# Nanobody variants against an Aeromonas helix-turn-helix protein

This site on a helix-turn-helix domain-containing protein from Aeromonas posed a mixed chemical problem. Greasy helical side chains lay beside loops rich in acids, so a binder had to cover the first without stranding the second away from water or a polar partner.

Target sequence: MKEETTMSDEEIYFPNEVIWLQFEQGLSLLAAWRGNRGLSQAELADRLGISLGELVVMEQPDYQLTRQQLALLAEALNIQHEHLTD

Starting nanobody: AVQLQASGGGFVQPGGSLRLSCAASGFTSSIENSGWFRQAPGKEREFVSYIRRSRPFTYYEDSVKGRFTISRDNSKNTVYLQMNSLRAEDTATYYCAARALRYSGVGSIYEVYWGQGTQVTVSS

All structures and binding outcomes here were computed, and none was measured. Residues are numbered sequentially along each chain, without an antibody scheme. Each round mutated the incumbent, the best nanobody so far, and was compared with it.

1. Valine 112 to tyrosine changed a CDR3 residue that rested against target Phe23. The mutation seemed to hurt predicted binding and was dropped. No reliable pose emerged, so there were no new contacts to inspect, but a phenol ring may have been too large for the space beside Phe23.

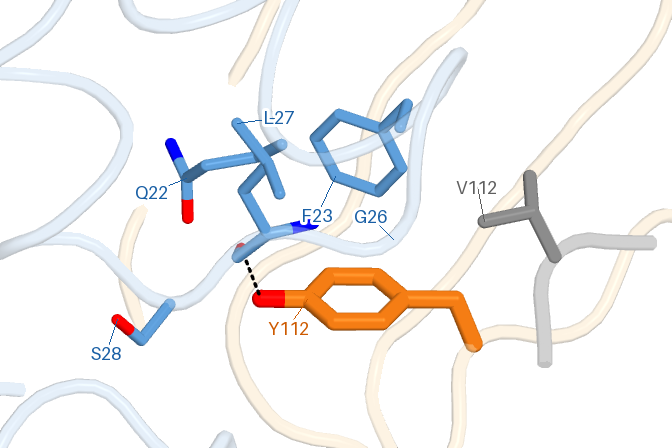
Valine 112 to tyrosine, with the old side chain in gray, the new one in orange, and target Gln22, Phe23 and Gly26 to Ser28 in blue. Only one of the repeated predictions is pictured each time, with dashes for its possible hydrogen bonds; only those that persist from model to model count as bonds in the text.

2. Serine 108 to tyrosine replaced a CDR3 residue hydrogen-bonded to both the backbone and the side chain of target Asp62. The predicted consequence was worse binding, and serine stayed. The complex could not be modelled with confidence; crowding against this target loop was a plausible cause.

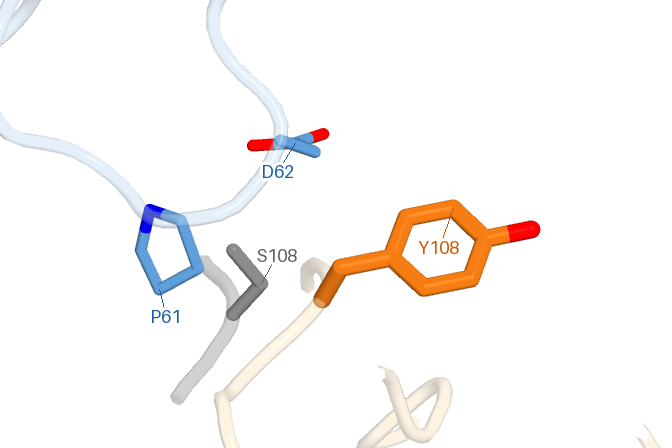
Serine 108 to tyrosine, beside target Pro61 and Asp62.

3. Valine 112 to alanine trimmed the side chain lying against target Phe23. It weakened the modelled interaction and left no trustworthy pose. With both a larger and a smaller residue disfavored, the retained valine was probably close to the size this spot needed.

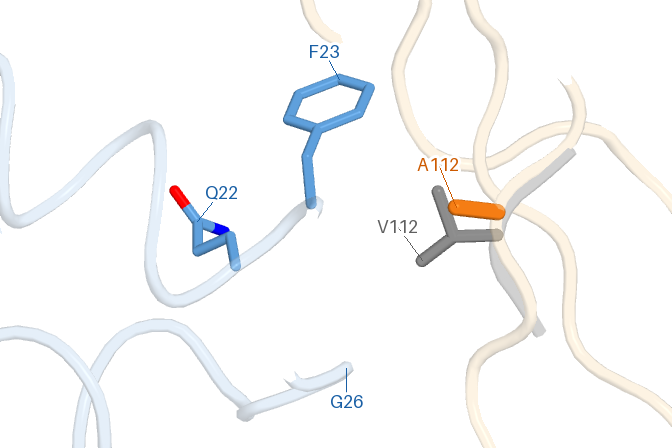
Valine 112 to alanine, with target Gln22, Phe23 and Gly26.

4. Serine 108 to proline again altered the hydrogen-bonding partner of target Asp62. Afterward, the target was expected to be bound about as well as by the incumbent, which stayed. Proline lay against target Pro61 and Asp62, which gained hydrogen bonds from binder Tyr110 and Tyr103 respectively, while binder Lys65 lost its salt bridge to target Glu11. Gains and losses may have cancelled.

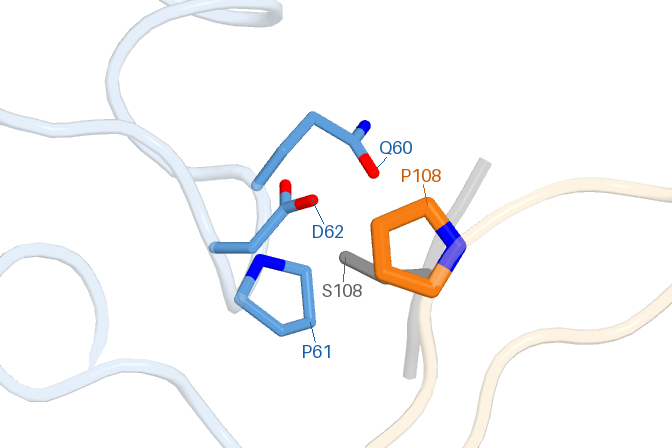
Serine 108 to proline, with target Gln60, Pro61 and Asp62.

5. Serine 34 to alanine removed a hydroxyl from a CDR1 residue that only grazed target Phe23. As modelled, it appeared to enhance binding, and it was carried forward. Alanine made equally little contact, but binder Asn33 gained a hydrogen bond to target Gln22, and binder Tyr50 settled against target Phe14 and Ile19. The benefit was probably indirect, through the seating of these neighbors.

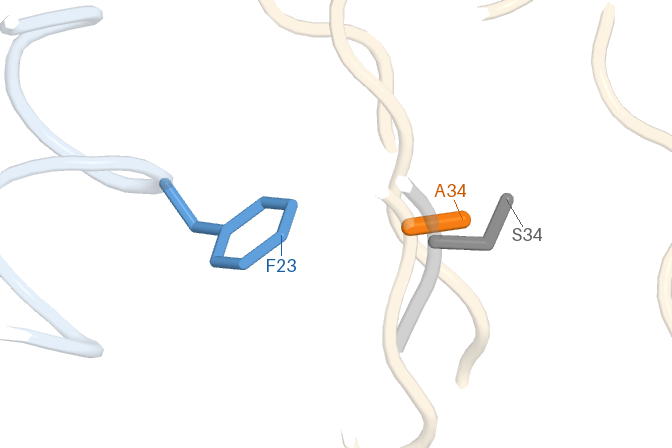
Serine 34 to alanine, near target Phe23.

6. Glutamate 32 to lysine, alanine 97 to leucine and tyrosine 103 to phenylalanine came together. The glutamate had sat near the like charge of target Asp86, the alanine against target Phe23, and the tyrosine against target Asp62. The modelled variant was seemingly a far weaker binder and was discarded. Leucine may have crowded Phe23, but without a dependable pose or separate variants, no one mutation could be blamed.

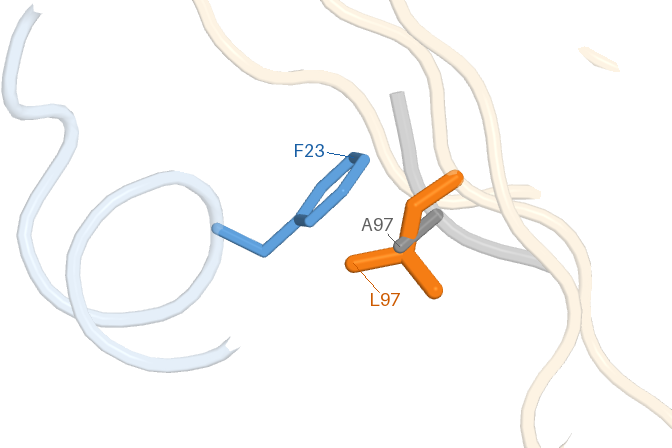
Alanine 97 to leucine, beside target Phe23.

7. Tyrosine 110 to phenylalanine altered a CDR3 residue that lay across target Gly26, Leu27, Ser28 and Pro61 and hydrogen-bonded to the Pro61 backbone. The mutation seemed to help predicted binding and joined the incumbent. Phenylalanine kept the contacts with Gly26, Ser28 and Pro61 without the hydrogen bond. Taking a hydroxyl out of water has a cost, which that bond perhaps had not repaid.

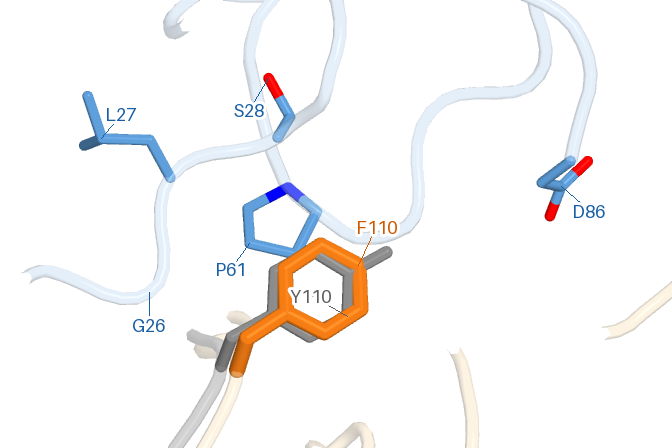
Tyrosine 110 to phenylalanine, with target Gly26, Leu27, Ser28 and Pro61.

8. This round combined arginine 52 to lysine, arginine 53 to asparagine and phenylalanine 110 to tryptophan. In CDR2, Arg52 had hydrogen-bonded to the target backbone at Glu82 and Thr85, and Arg53 had brushed target Asp86; Phe110 had covered target Gly26, Ser28 and Pro61. Computed binding worsened greatly, and none was kept. Lysine held Thr85 and touched Asp86 but lost Glu82, asparagine found no steady partner, and tryptophan lost Ser28. Binder Asn33 also lost its bond to target Gln22. These effects could not be separated.

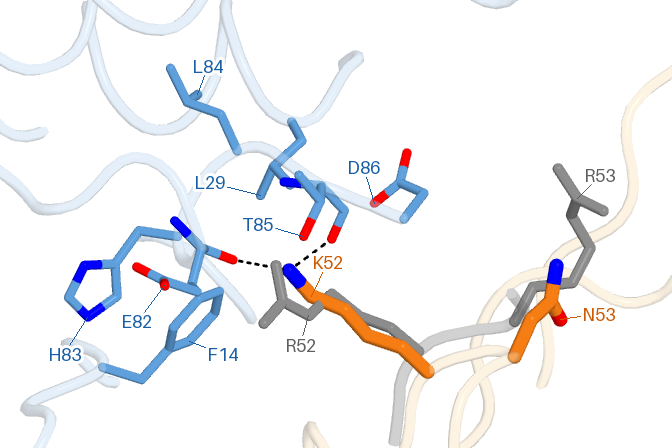
Arginine 52 to lysine and arginine 53 to asparagine, with target Glu82 through Asp86.

9. Tyrosine 50 to aspartate came with serine 54 to glutamate and isoleucine 109 to tyrosine. In CDR2, Tyr50 had contacted target Phe14, Ile19, Gln22 and Phe23, and Ser54 had bonded to the target's Asp86 backbone; Ile109 in CDR3 had skimmed target Pro61. The set sharply weakened the predicted interaction and was rejected. Aspartate retained only Ile19, and the other two hardly reached the target. Losing a broadly packed ring and adding acids near an acidic target were both plausible costs.

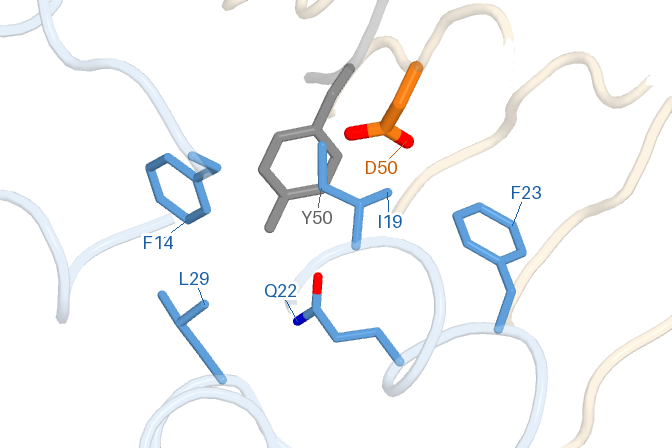
Tyrosine 50 to aspartate, with target Phe14, Ile19, Gln22 and Phe23.

10. Asparagine 33 to isoleucine replaced the CDR1 amide that hydrogen-bonded to target Gln22. Following this mutation, the target was predicted to be bound far worse than by the incumbent, which stood. No convincing pose formed, so the contacts could not explain why isoleucine fared poorly in this background.

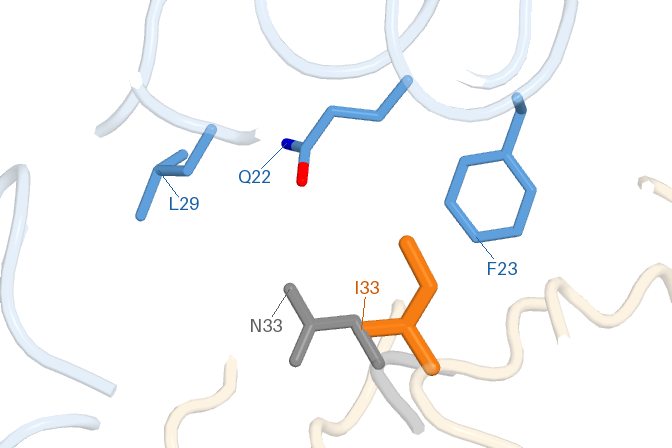
Asparagine 33 to isoleucine, with target Gln22, Phe23 and Leu29.

11. Asparagine 33 to aspartate put a charge on the partner of target Gln22 while preserving its shape. In the model it appeared to impair binding, and it was dropped. Aspartate lost the hydrogen bond and scarcely met target Phe23, while binder Tyr50 came away from target Phe14 and Ile19. A carboxylate was probably hard to accommodate beside this greasy patch.

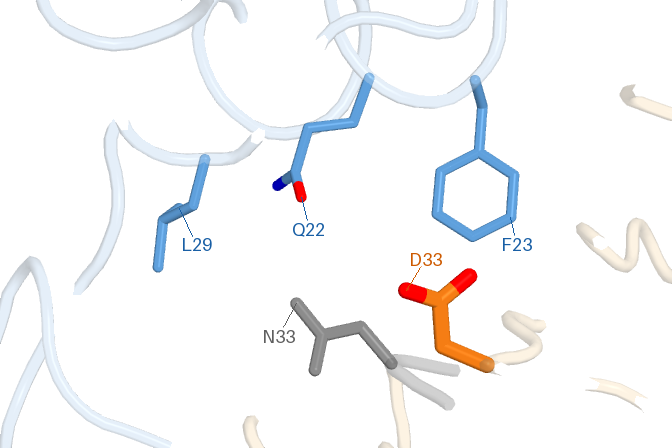
Asparagine 33 to aspartate, with target Gln22, Phe23 and Leu29.

12. Threonine 58 to valine swapped a hydroxyl for a methyl in a CDR2 residue in marginal contact with target Asp9, Glu10 and Ile12. The modelled variant was seemingly no different as a binder, so threonine remained. Valine leaned on target Asp9 and Glu11 and formed backbone-to-backbone hydrogen bonds with Glu10 and Ile12. Closer contact with this loop apparently added little.

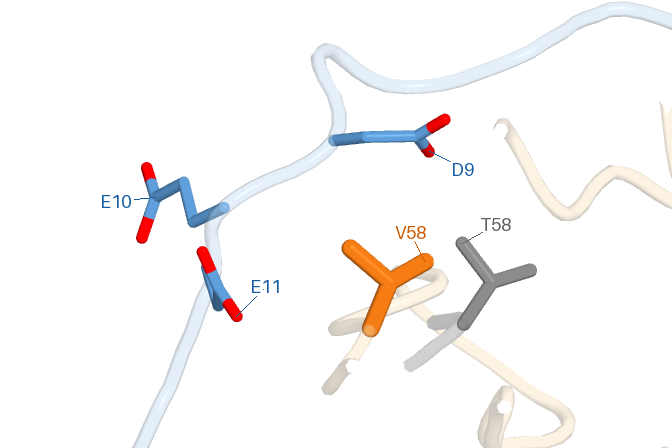
Threonine 58 to valine, with target Asp9, Glu10 and Glu11.

13. Asparagine 33 to glutamate put a longer acid in place of the amide bonded to target Gln22. It seemed to hurt predicted binding badly and was discarded. Glutamate merely brushed target Phe23, and neither it nor binder Tyr50 kept a hydrogen bond to Gln22. Together with aspartate, it suggested that negative charge was unwelcome here.

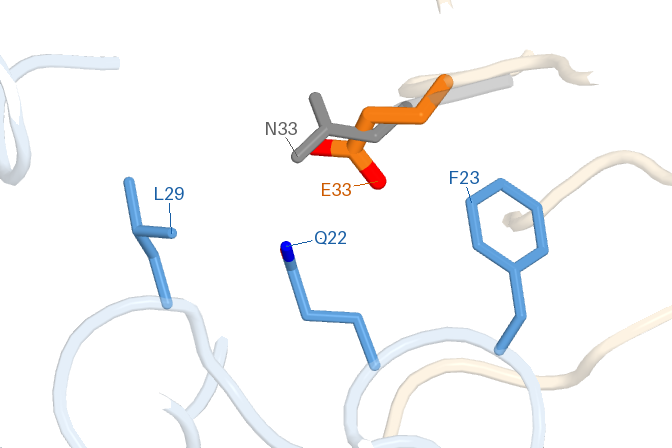
Asparagine 33 to glutamate, with target Gln22, Phe23 and Leu29.

14. Asparagine 33 to isoleucine, arginine 52 to lysine and arginine 53 to tryptophan were combined. On the target, the asparagine had bonded to Gln22, the first arginine had bonded to the Glu82 and Thr85 backbone, and the second had grazed Asp86. Predicted binding improved, and all three were carried forward. Isoleucine nestled against target Gln22 and Phe23, lysine kept the Thr85 bond and formed a salt bridge with Asp86, and tryptophan made no lasting contact. Binder Arg55 gained bonds to the Thr85 and Asp86 backbone, and binder Glu32 no longer sat close to Asp86. Better charge pairing may have helped, though no mutation could be credited alone. Isoleucine had fared badly by itself, so its effect apparently depended on its companions.

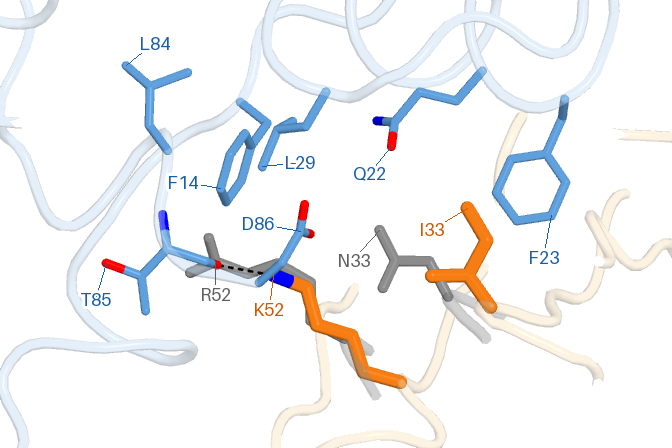
Arginine 52 to lysine and asparagine 33 to isoleucine, with target Gln22, Phe23, Thr85 and Asp86.

15. Alanine 34 to serine restored the hydroxyl at a position just within reach of target Phe23. It left the computed interaction essentially alone, and alanine stayed. Serine's contact was just as slight. Alanine's earlier advantage may have depended on binder Asn33, which was now gone.

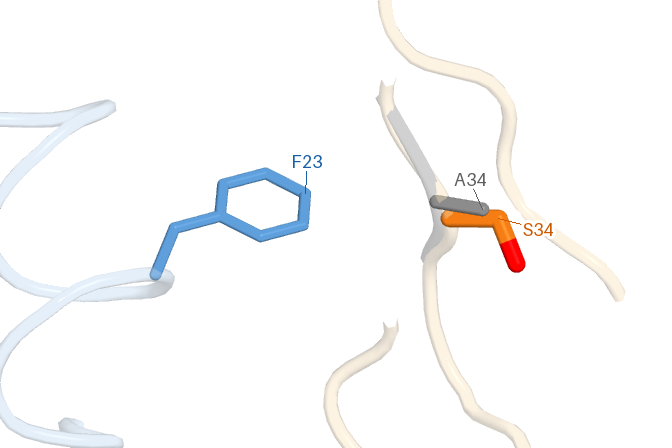
Alanine 34 to serine, near target Phe23.

16. Tyrosine 59 to methionine replaced a CDR2 residue that lay against target Tyr13, Phe14 and Ile19 and hydrogen-bonded to the Phe14 backbone. The target was then expected to be bound far worse than by the incumbent, so tyrosine was retained. Methionine still touched Tyr13 and Phe14 but lost Ile19 and the hydrogen bond. A flexible hydrophobic chain probably could not replace a rigid ring with a polar tip.

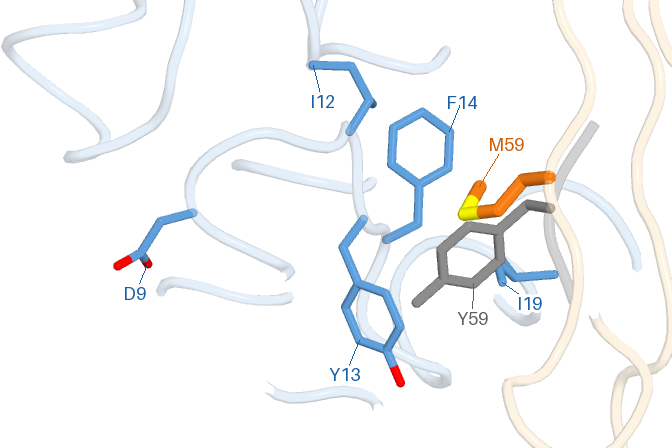
Tyrosine 59 to methionine, with target Tyr13, Phe14 and Ile19.

17. Isoleucine 33 to asparagine came with serine 54 to arginine and phenylalanine 110 to tyrosine. On the target, the isoleucine had contacted Gln22 and Phe23, the serine had skimmed Asp86, and the phenylalanine had covered Gly26 to Ser28 and Pro61. As modelled, the set appeared to impair binding severely and was dropped. Asparagine only grazed Phe23 without regaining its Gln22 bond, arginine found no stable partner, and tyrosine kept the ring's contacts. Binder Arg55 lost its bond to the target's Thr85 backbone. Lost packing at position 33 may have contributed, but it was not isolated.

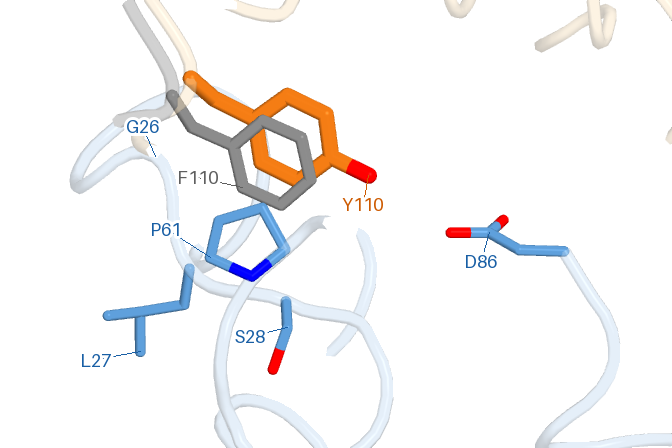
Phenylalanine 110 to tyrosine, with target Gly26, Leu27, Ser28 and Pro61.

18. Lysine 52 to serine shortened the residue that bonded to the target's Thr85 backbone and paired with its Asp86. In the modelled complex the variant was seemingly a weaker binder, and lysine stayed. Serine hardly reached Asp86, and binder Trp114 lost its packing against target Phe23. This position probably needed length and positive charge.

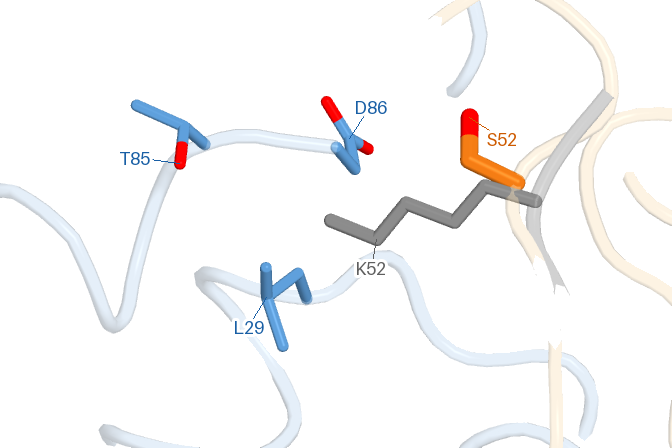
Lysine 52 to serine, with target Leu29, Thr85 and Asp86.

19. Arginine 55 to serine, tyrosine 59 to arginine and arginine 99 to aspartate came together. In CDR2, Arg55 had held target Thr85 and Asp86, and Tyr59 had covered target Tyr13, Phe14 and Ile19; in CDR3, Arg99 had bonded to target Gln22 and the Leu27 backbone. The set seemed to hurt predicted binding greatly and was rejected. Serine only brushed Asp86, arginine kept just its packing against Phe14, and aspartate lay against target Phe23. All three positions lost hydrogen bonds, so the cost may have been shared.

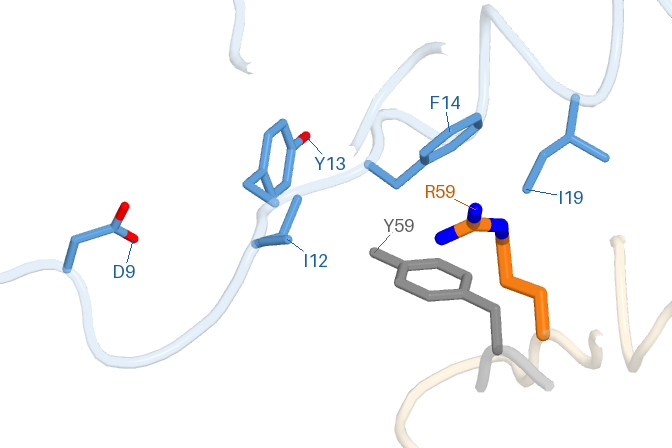
Tyrosine 59 to arginine, with target Tyr13, Phe14 and Ile19.

The best design overall came from round 14. It carried asparagine 33 to isoleucine, serine 34 to alanine, arginine 52 to lysine, arginine 53 to tryptophan and tyrosine 110 to phenylalanine. It was predicted to bind far better than the start, with a confidently modelled interface.

Final nanobody: AVQLQASGGGFVQPGGSLRLSCAASGFTSSIEIAGWFRQAPGKEREFVSYIKWSRPFTYYEDSVKGRFTISRDNSKNTVYLQMNSLRAEDTATYYCAARALRYSGVGSIFEVYWGQGTQVTVSS

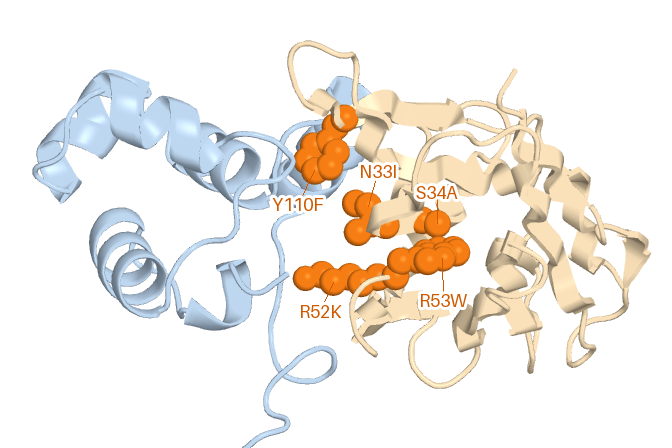
The whole final complex, with the target in pale blue, the binder in pale orange and the side chains that differ from the start as orange spheres.

The predictions favored a hydrophobic cover for target Ile19, Trp20 and Phe23. The binder's framework supplied Phe37, Arg45, Phe47 and Trp114, none of them varied, and its loops added Tyr50, Ala97 and a medium-sized Val112. On either side, they favored tyrosine at binder position 59, where it could both pack and bond to target Phe14, and phenylalanine at 110, over target Gly26 to Ser28 and Pro61.

At the target's acidic end, Thr85 and Asp86, they favored long, positive side chains, with more direct evidence for binder Lys52 than for Arg55. Isoleucine at binder position 33 was favored only alongside Lys52 and Trp53, and position 108 accepted a compact serine or proline. The predictions argued against acids at 33, tyrosine's bulk at 108, a much larger or smaller residue at 112, and combinations that replaced binder Tyr50 or Arg99 with aspartate.